Side-chain replacements in an antibody Fv designed against mouse MsrB3

The target is the MsrB domain of mouse mitochondrial methionine-R-sulfoxide reductase B3.

Target sequence: QQELRKRLTPLQYHVTQEKGTESAFEGEYTHHKDPGIYKCVVCGTPLFKSETKFDSGSGWPAFHDVISSEAIEFTDDFSYGMHRVETSCSQCGAHLGHIFDDGPRPTGKRYCINSASLSFTPA

Starting Fv, numbered sequentially along each chain: VH: EVQLVQSGAEVKKPGSSVKVSCKASGYNFLFYKMHWVRQAPGQGLEWIGEIDPYYGRTNYNQKFKDRATLTVDKSTSTAYMELSSLRSEDTAVYYCARDHGLIDIPALLDIWGQGTLVTVSS VL: DIQMTQSPSSVSASVGDRVTITCKASQGISNLLAWYQQKPGKSPKLLIYAGGNRASGVPSRFSDSGSGTDFTLTISSLQPEDFATYFCQQAKTYRVTFGGGTKVEIK

Backbone model:
């Protein structure tokens, strides 16, 4: 935890370790379109391929599929009087964002993810 | 206790400027956008703009972009709204409001300051 | 910008009445709408957001319905503390827009 505070920006720590949310439309990857792989910023686990990224208009990066089914853990989230499903990195537990059922074909899923939980490796 | 405490009422002449402060406490100021909204007497709510304290990025209602300036002081957790070239139509209560920023809900104003009356009269 | 049209502008009601306030968006906003209550001389307070989620401490007599463009706030049994002005706000974009407000007055 002390090592993470040294390595991560304050916003990255807030999102990944404290289940925080970056402000809408402010994130590095919200409008990012380069080909490559998005990884957990904490542990480097591959999470999303750029090919699954789409423009949701939500103010956060959105993906319709995960790189592998084992990469992300899902947890019911009842905070704020809502029922949502949290997504977290299965390897290190870093909070990523939430998943919704209003996404495009083929999956119908929208992984709504904080840029501050991701790093990017170009193709 | 999350609170937004604004500076006191101001009386201004047309053509002058006003700077309203909004001091945040009880939460980490850097992680939530701050919005500014005004309400003329007997009227509805009008959005002025927003500032992201972490990056310093601002967005303004087009109506105000040439006259309004939003700033923050990170060290005091204080947001500021300055409005220049004041007219009588600018007489209103000015509010700061925190954007809670839940994922998939871009603009949710969950905590409001008490308001600052700005009166513009000759 | 997304325009929010709110009606009626005022309503006279008695304690115990059912009060309904409507709000229409100029384009689809899914369920991304917030309702605020403002008592005279006070700042607005968040009531309901994003499809029926009540803010902390808001009584169950407040509910909302709708999605897309048409939304309704309902107070099922009006109480003395509910006489206030109510505003809707689209929460889809950072460019916040509000409805014109509805003043709920004692009959």
């Amino acid at each position: 935890q002390q090592e993470l505070r040294k390595r991560l920006t304050p916003l990255q720590y807030h999102v990944t370790q404290e289940k925080g949310t970056e402000s809408a439309f402010e994130g590095e990857y919200t409008h990012h379109k380069d080909p490559g792989i998005y990884k957990c910023v904490v542990c480097g686990t591959p999470l999303f391929k750029s090919e699954t990224k789409f423009d949701s208009g939500s103010g956060w990066p959105a993906f319709h599929d995960v790189i592998s089914s084992e990469a992300i853990e899902f947890t019911d989230d009842f905070s704020y009087g809502m029922h949502r499903v949290e997504t977290s990195c299965s390897q290190c537990g870093a909070h990523l964002g939430h998943i919704f059922d209003d996404g495009p074909r083929p999956t119908g899923k929208r992984y709504c993810i904080n840029s501050a939980s991701l790093s990017f490796t170009p193709a | 206790e999350v609170q937004l405490v604004q500076s006191g009422a101001e009386v201004k002449k047309p053509g002058s400027s006003v700077k309203v402060s909004c001091k945040a406490s009880g939460y980490n100021f850097l992680f939530y956008k701050m919005h500014w909204v005004r309400q003329a007497p007997g009227q509805g709510l009008e959005w002025i703009g927003e500032i992201d304290p972490y990056y310093g990025r601002t967005n303004y209602n087009q109506k105000f972009k040439d006259r309004a300036t939003l700033t923050v002081d990170k060290s005091t957790s204080t947001a500021y709204m300055e409005l220049s070239s004041l007219r009588s139509e600018d007489t209103a209560v000015y509010y700061c409001a925190r954007d809670h920023g839940l994922i998939d809900i871009p603009a949710l104003l969950d905590i409001w300051g008490q308001g600052t009356l700005v009166t513009v009269s000759s | 910008d997304i325009q929010m049209t709110q009606s009626p502008s005022s309503v006279s009601a008695s304690v115990g009445d059912r009060v309904t306030i409507t709000c229409k968006a100029s384009q689809g906003i899914s369920n991304l709408l917030a309702w605020y209550q403002q008592k005279p001389g006070k700042s607005p307070k968040l009531l309901i957001y994003a499809g029926g989620n009540r803010a902390s401490g808001v009584p169950s007599r407040f509910s909302d319905s709708g999605s897309g463009t048409d939304f309704t706030l309902t107070i099922s049994s009006l109480q003395p503390e509910d006489f206030a002005t109510y505003f809707c706000q689209q929460a889809k974009t950072y460019r916040v827009t509000f409805g014109g407000g509805t003043k709920v007055e004692i009959k």

All structures and effects described here are computed predictions, not measurements, and real binding may differ.

Candidate 1 makes the replacements heavy p.His100Trp and p.Asp104Phe in the starting design. Predicted affinity decreases sharply. Originally, heavy His100 hydrogen-bonds to target Tyr80, while heavy Asp104 rests against target Phe100 and forms a salt bridge with target Arg110. The candidate cannot be placed reliably on the target, so its contacts are unknown. The lost charge and the added bulk are both plausible causes.

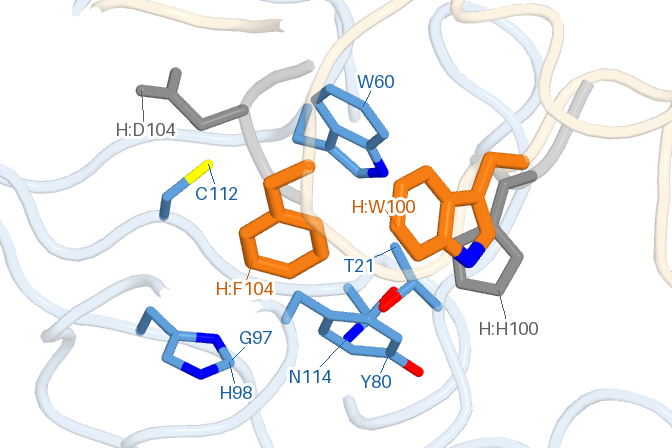
Heavy p.Asp104Phe and p.His100Trp, with old side chains in gray, new ones in orange, and target residues including Trp60, Tyr80 and His98 in blue. These views use one predicted model apiece and draw its polar contacts as dashes; some don't hold up in repeat predictions, and the text doesn't count them.

Candidate 2 combines heavy p.Glu50Trp, p.Ile103Tyr and p.Ile105Val with light p.Asn53Val, and is predicted to bind much worse than the starting design. Heavy Ile103, in CDR-H3, sits among target Thr21, Trp60, His98, Cys112 and Ile113. Tyrosine occupies much the same site and adds hydrogen bonds to target Asn114 and the Leu96 backbone. However, heavy residue 105 loses target Met82, and heavy Lys33 loses its salt bridge to target Glu26. These losses may outweigh the new bonds.

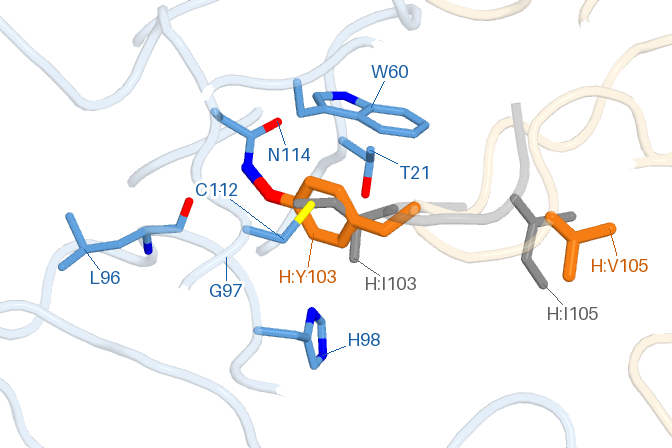
Heavy p.Ile103Tyr and p.Ile105Val with target Trp60, Leu96, His98 and Asn114.

Candidate 3 carries heavy p.Lys33Gln, p.Tyr55Trp, p.Gly101Thr and p.Ile103Leu. The set is expected to hurt binding greatly. It removes the charge that pairs with target Glu26, enlarges the ring lying against target Leu11, and reshapes CDR-H3 near target Trp60. No dependable bound structure emerges to show which change matters.

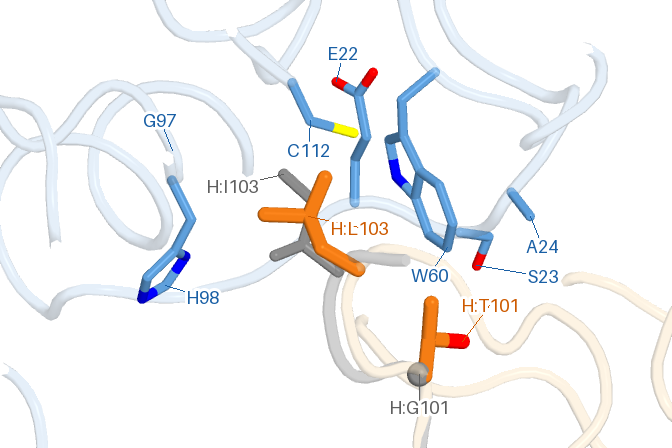
Heavy p.Ile103Leu and p.Gly101Thr with target Ser23, Trp60 and His98.

With heavy p.Glu50His and p.Tyr54Asn, candidate 4 is predicted to bind worse. Histidine removes a negative charge near target Glu26, which seems favorable, but the small asparagine only grazes target Leu11, where the tyrosine ring lay. Heavy His100 also loses its hydrogen bond to target Tyr80. Covering the nonpolar leucine may matter more than relieving the repulsion. The starting design remains the current lead.

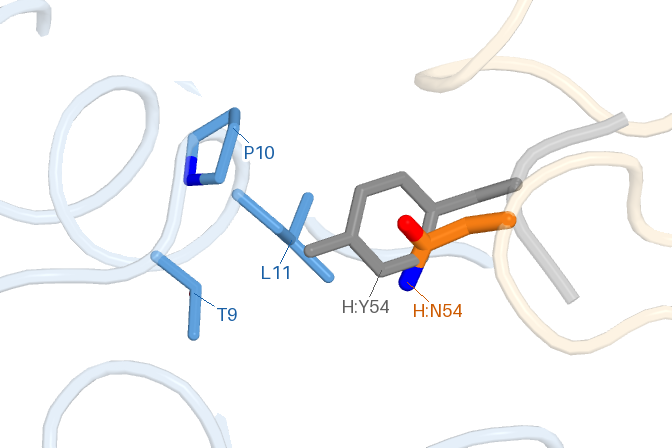
Heavy p.Tyr54Asn with target Thr9, Pro10 and Leu11.

Candidate 5 pairs heavy p.Leu102Ile with light p.Tyr94Glu, and predicted affinity increases. Leucine at heavy 102 contacts target Tyr80, whereas isoleucine, which branches closer to the backbone, also reaches target Met82 as light Tyr49 gives it up. Light residue 94 touches target Phe25 both before and after. A better nonpolar fit is one possible explanation, although neither replacement is tested alone. Both are carried forward in the current lead.

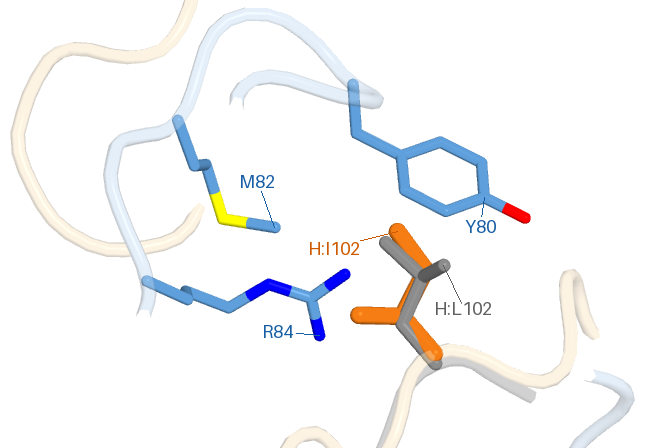
Heavy p.Leu102Ile with target Tyr80, Met82 and Arg84.

Candidate 6 introduces heavy p.Asp52Tyr, p.Ile102Leu and p.Ile103Pro with light p.Gly52Asn. A large decrease in predicted affinity follows. Proline at heavy 103 touches target Thr21 and Arg84 but lacks isoleucine's contacts with target Trp60, His98 and Cys112, probably because its compact ring cannot reach as far. In CDR-H2, the new heavy Tyr52 lies against target Ser23 and Glu26, while heavy Tyr55 loses target Leu11 and Glu26.

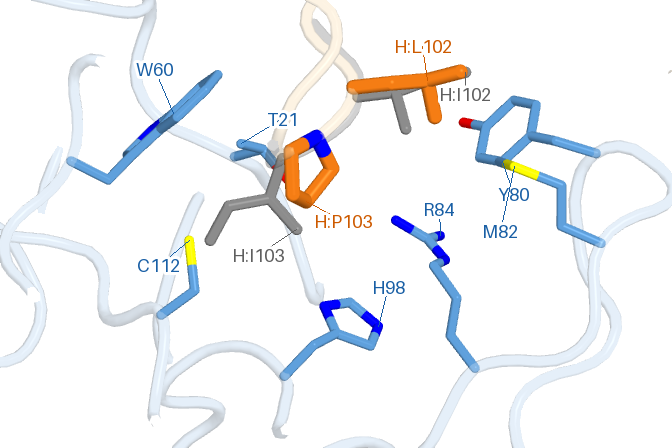
Heavy p.Ile103Pro and p.Ile102Leu with target Thr21, Trp60, Tyr80 and Arg84.

Candidate 7 contains heavy p.Leu30Ile, p.Gly101Asn and p.Ile102Leu with light p.Gly52Asn. Predicted affinity is essentially unchanged. Heavy Asn101 keeps glycine's backbone hydrogen bond to target Thr21 and adds a bond to target Ser23, while the return to leucine at heavy 102 gives up target Met82. The other two positions make no persistent contact. Gain and loss may cancel, and the current lead stands.

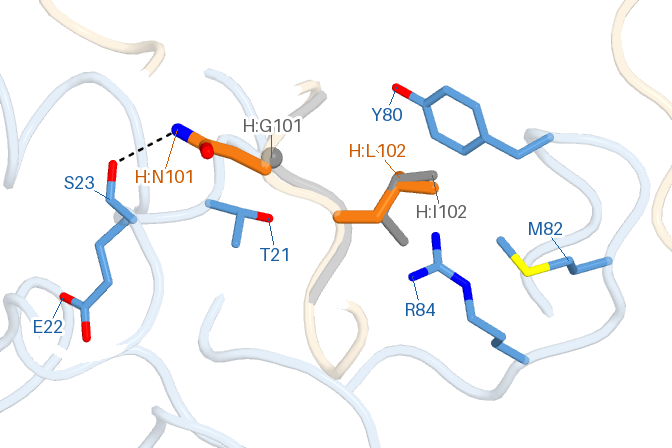
Heavy p.Ile102Leu and p.Gly101Asn with target Thr21, Ser23, Tyr80 and Met82.

In candidate 8, heavy p.Asp52Ser and p.Gly101Asn together are expected neither to help nor to hurt. Serine turns a like-charge encounter with target Glu26 into a hydrogen bond, and asparagine again bonds to target Ser23. Yet target Glu26 loses its salt bridge with heavy Lys33 and its backbone hydrogen bond with heavy Arg57. The polar network appears to be rearranged without net benefit, and the pair is not kept.

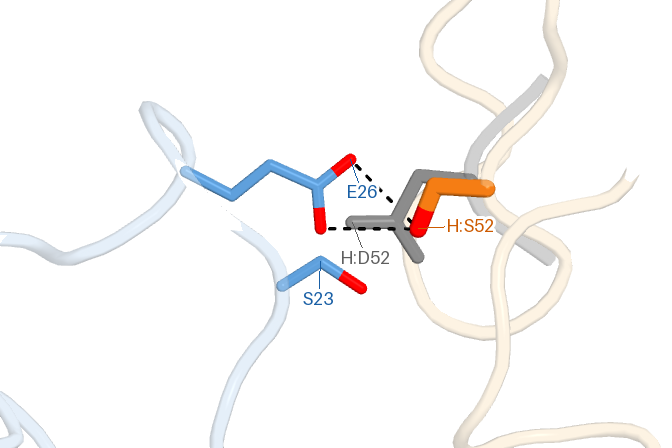
Heavy p.Asp52Ser with target Ser23 and Glu26.

Candidate 9 brings together heavy p.Asp52Ser, p.Ile102Asp and p.Asp110Ala with light p.Gly52Asn. Predicted affinity decreases. Aspartate at heavy 102 hydrogen-bonds to target Tyr80 but loses target Met82, and heavy Arg57 loses contacts with target Glu26. A carboxylate is costly to remove from water, so it may suit the largely nonpolar surface of target Tyr80 and Met82 less well than isoleucine does.

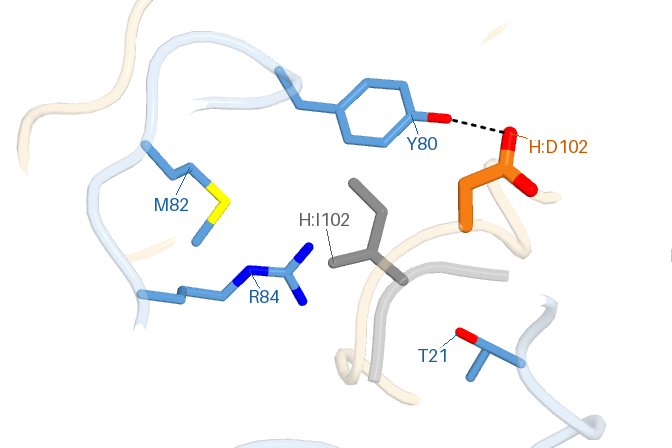
Heavy p.Ile102Asp with target Tyr80, Met82 and Arg84.

Candidate 10, with heavy p.Asp52Gly and p.Ile103Leu and light p.Asn53Val and p.Glu94Trp, is predicted to bind worse. Heavy Leu103 keeps isoleucine's neighbors and adds target Gly97, and light Trp94 still meets target Phe25. The clearer losses are at target Glu26, which heavy Gly52 scarcely reaches and which no longer forms salt bridges with heavy Lys33 or Arg57. These may contribute, though a poorer fit of leucine cannot be excluded.

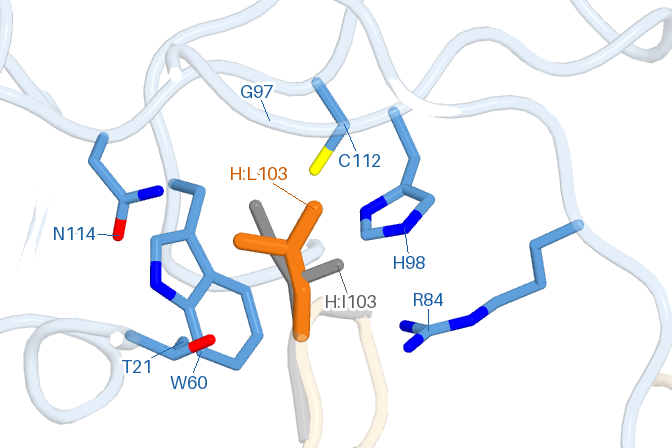
Heavy p.Ile103Leu with target Trp60, Gly97, His98 and Cys112.

Candidate 11 makes heavy p.Phe29Ile and p.Asp52Ser, leaving predicted affinity about level. Heavy residue 29 has no lasting target contact in either form. Serine again hydrogen-bonds to target Glu26 while the salt bridge from heavy Lys33 disappears, suggesting an even trade. Neither replacement is carried forward.

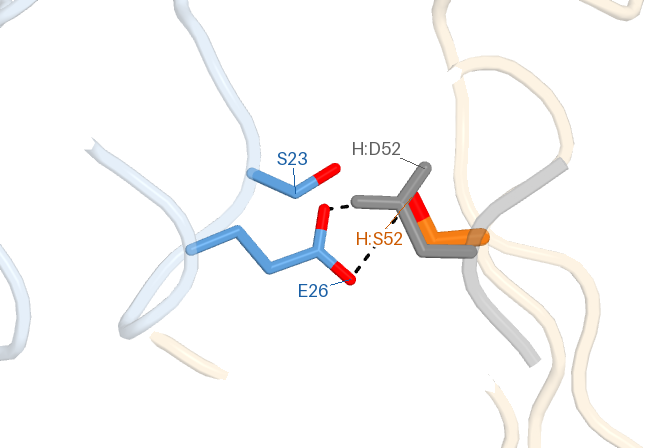
Heavy p.Asp52Ser beside target Ser23 and Glu26.

Candidate 12 joins heavy p.Tyr32Asn to light p.Tyr49Leu and is predicted to bind about as well as the current lead. Light Tyr49, a framework residue, hydrogen-bonds to the backbone of target Tyr80. Leucine cannot make that bond but nestles against target Tyr80 and Met82, which may compensate. Heavy residue 32 loses only a glancing contact with target Ser23. The current lead is retained.

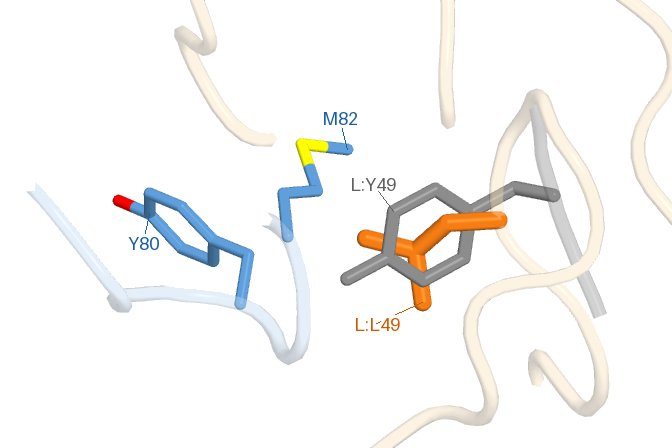
Light p.Tyr49Leu with target Tyr80 and Met82.

Candidate 13 combines heavy p.Gly101Asn, p.Ala107Ser and p.Asp110Ala with light p.Gly52Asn. The combination is expected to help. Where glycine bonded only to target Thr21, heavy Asn101 hydrogen-bonds to both the target Thr21 backbone and target Ser23. Heavy Glu50 also no longer lies close to target Glu26. Similar changes accompany the neutral candidates 7 and 8, however, so contacts do not fully explain the gain. The other three replacements make no regular target contact and might act through loop shape. All four enter the current lead.

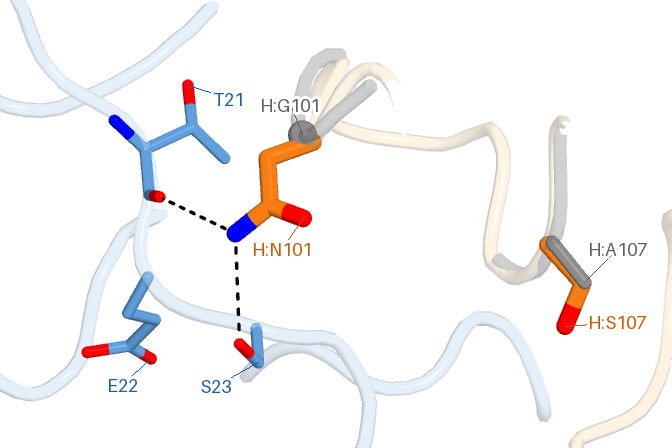
Heavy p.Gly101Asn and p.Ala107Ser with target Thr21, Glu22 and Ser23.

Candidate 14 carries heavy p.Phe31Asn and p.His100Ile, and predicted affinity decreases steeply. Heavy Phe31, in CDR-H1, covers the helical target residues Pro10, Leu11 and His14. Asparagine retains only the histidine, to which it hydrogen-bonds, and heavy Tyr55 also loses target Leu11. Since heavy Ile100 still contacts target Tyr80, uncovering the helix is the more apparent cause, though it is not isolated.

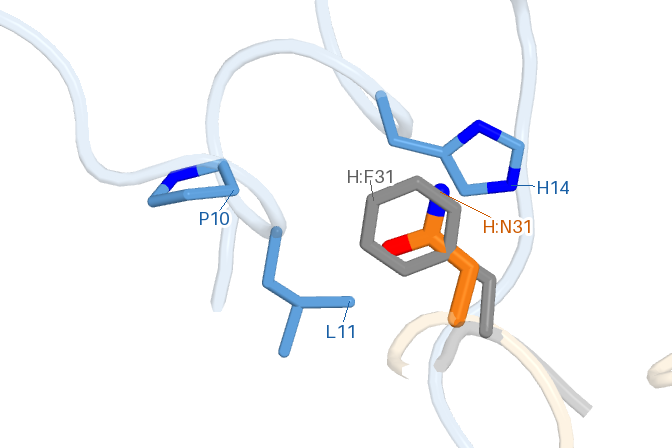
Heavy p.Phe31Asn with target Pro10, Leu11 and His14.

Candidate 15 introduces heavy p.Asp52Tyr, p.Asn101Gly and p.Ile103Pro with light p.Glu94Ser. It is predicted to bind far worse. Heavy residues 52 and 101 both lose their hydrogen bonds to target Ser23. Heavy Pro103 gains a backbone bond to target Arg84 but misses target Trp60, Cys112 and Ile113, and heavy Pro106 also loses the tryptophan. As in candidate 6, heavy Tyr55 loses its packing, suggesting that the shared tyrosine and proline replacements disturb two regions at once.

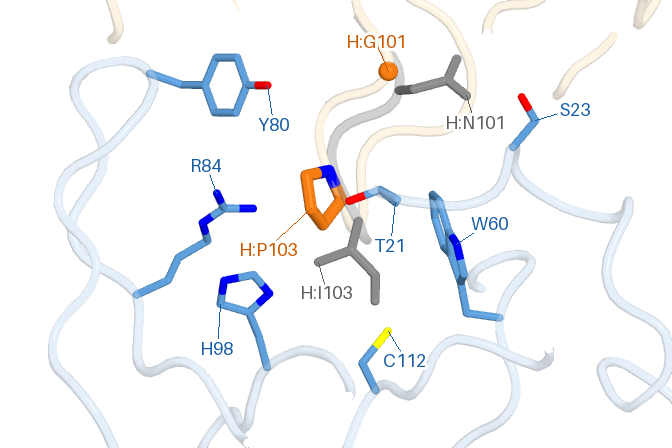
Heavy p.Ile103Pro and p.Asn101Gly with target Ser23, Trp60, Arg84 and His98.

In candidate 16, heavy p.Tyr32Arg, p.His100Gln and p.Ile102Ala with light p.Glu94Ser are expected to hurt. Heavy Gln100 and Ala102 still touch target Tyr80, although alanine offers less surface than isoleucine. Light Ser94 no longer holds against target Phe25, and heavy Lys33 loses contacts with target Ala24 and Glu26. Thinner coverage of the two aromatic target residues may account for the result.

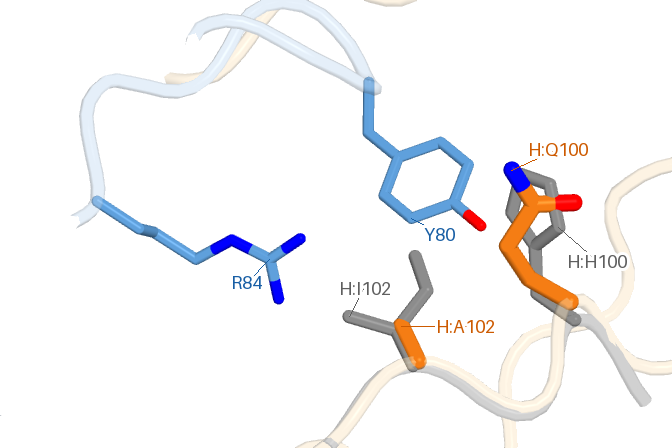
Heavy p.Ile102Ala and p.His100Gln with target Tyr80 and Arg84.

Candidate 17 pairs heavy p.Tyr32His with heavy p.Asp52Ser and is predicted to bind better. Serine keeps aspartate's hydrogen bond to target Ser23 and replaces the repulsion with target Glu26 by another hydrogen bond, although heavy Arg57 loses its salt bridge there. Heavy residue 32 gives up a faint contact with target His14. Earlier serine candidates bond from this position only to target Glu26 and show no gain, so the benefit may depend on bridging both partners, or on the accompanying histidine. Both replacements join the current lead.

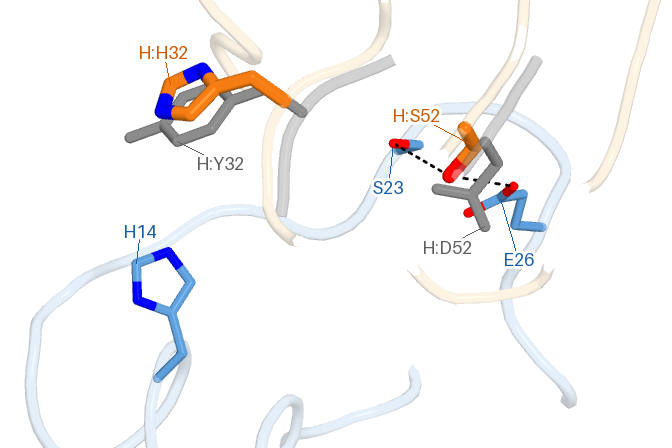
Heavy p.Asp52Ser and p.Tyr32His with target His14, Ser23 and Glu26.

Candidate 18 makes heavy p.Phe31Ser, p.Tyr54Leu, p.Ile103His and p.Asp104Phe. Predicted affinity decreases greatly. The replacements remove two rings from target Pro10 and Leu11, put a polar side chain at the position facing target Trp60, and eliminate the charge that pairs with target Arg110. Any of these could matter, but the modelled complex is too uncertain to interpret.

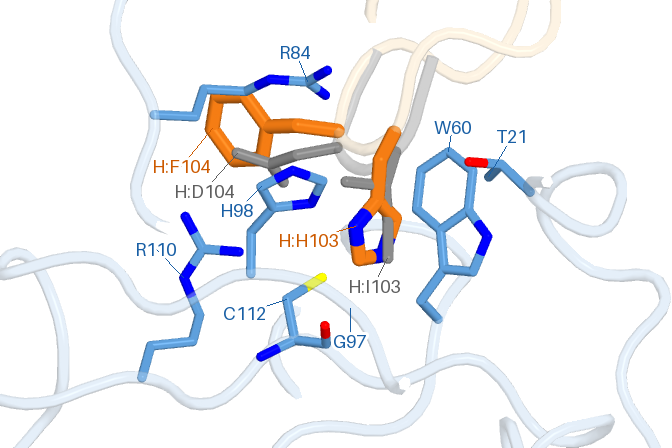
Heavy p.Ile103His and p.Asp104Phe with target Trp60, His98, Arg110 and Cys112.

Candidate 19, with heavy p.Lys33Asp and p.Ile102Pro, is predicted to bind much worse. Heavy Asp33 hydrogen-bonds to target Ser23, where lysine rested, but heavy Asn101 loses its bond to that serine and heavy Ser52 loses its bond to target Glu26. Heavy Glu50 again approaches that glutamate, so the charge reversal may make the region too acidic. Heavy Pro102 keeps target Tyr80 and adds target Met82, though it could also strain the loop.

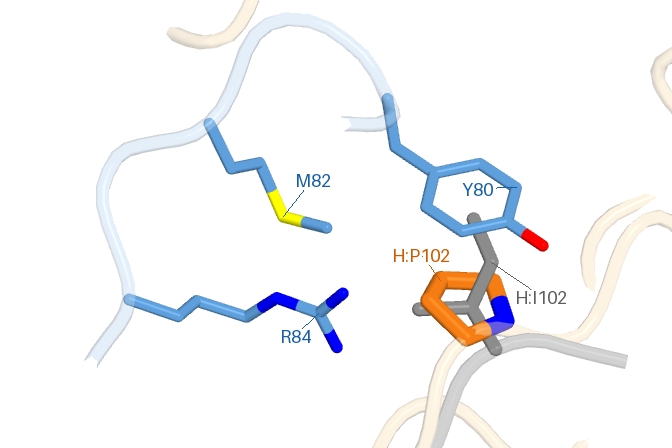
Heavy p.Ile102Pro with target Tyr80, Met82 and Arg84.

The best design overall is candidate 17, which is predicted to bind far better than the start and has a confidently modelled interface. It carries heavy p.Tyr32His, p.Asp52Ser, p.Gly101Asn, p.Leu102Ile, p.Ala107Ser and p.Asp110Ala, with light p.Gly52Asn and p.Tyr94Glu.

Final Fv: VH: EVQLVQSGAEVKKPGSSVKVSCKASGYNFLFHKMHWVRQAPGQGLEWIGEISPYYGRTNYNQKFKDRATLTVDKSTSTAYMELSSLRSEDTAVYYCARDHNIIDIPSLLAIWGQGTLVTVSS VL: DIQMTQSPSSVSASVGDRVTITCKASQGISNLLAWYQQKPGKSPKLLIYAGNNRASGVPSRFSDSGSGTDFTLTISSLQPEDFATYFCQQAKTERVTFGGGTKVEIK

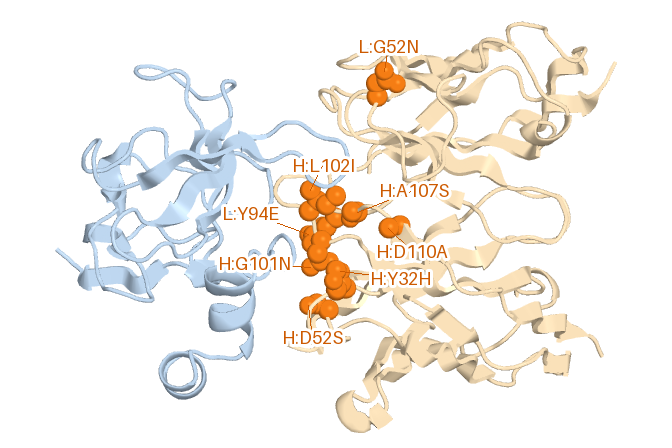
The final complex, with the target in pale blue, the binder in pale orange, and side chains that differ from the start as orange spheres.

Because every candidate changes several residues, preferences at single positions remain inferences. The predictions favor keeping two nonpolar anchors: heavy Ile103 against target Trp60, His98 and Cys112, supported by heavy Pro106, and aromatic rings at heavy 31, 54 and 55 around target Leu11. They also favor heavy Asp104 opposite target Arg110, and heavy His100 with a branched nonpolar residue at heavy 102 against target Tyr80. Light 49 appears to accept tyrosine or leucine at that same target loop, while light 94 seems best served by a side chain long enough to reach target Phe25.

Around target Ser23 and Glu26, the predictions favor retaining heavy Lys33 and supplying small, uncharged hydrogen-bonding residues, serine at heavy 52 and asparagine at heavy 101, whose value depends on the surrounding sequence. They disfavor designs with an acid at heavy 33 or 102, a bulky ring at heavy 52 or 104, or any of the tested substitutes for heavy Ile103. On this target, a new hydrogen bond is seldom expected to repay the loss of established nonpolar packing.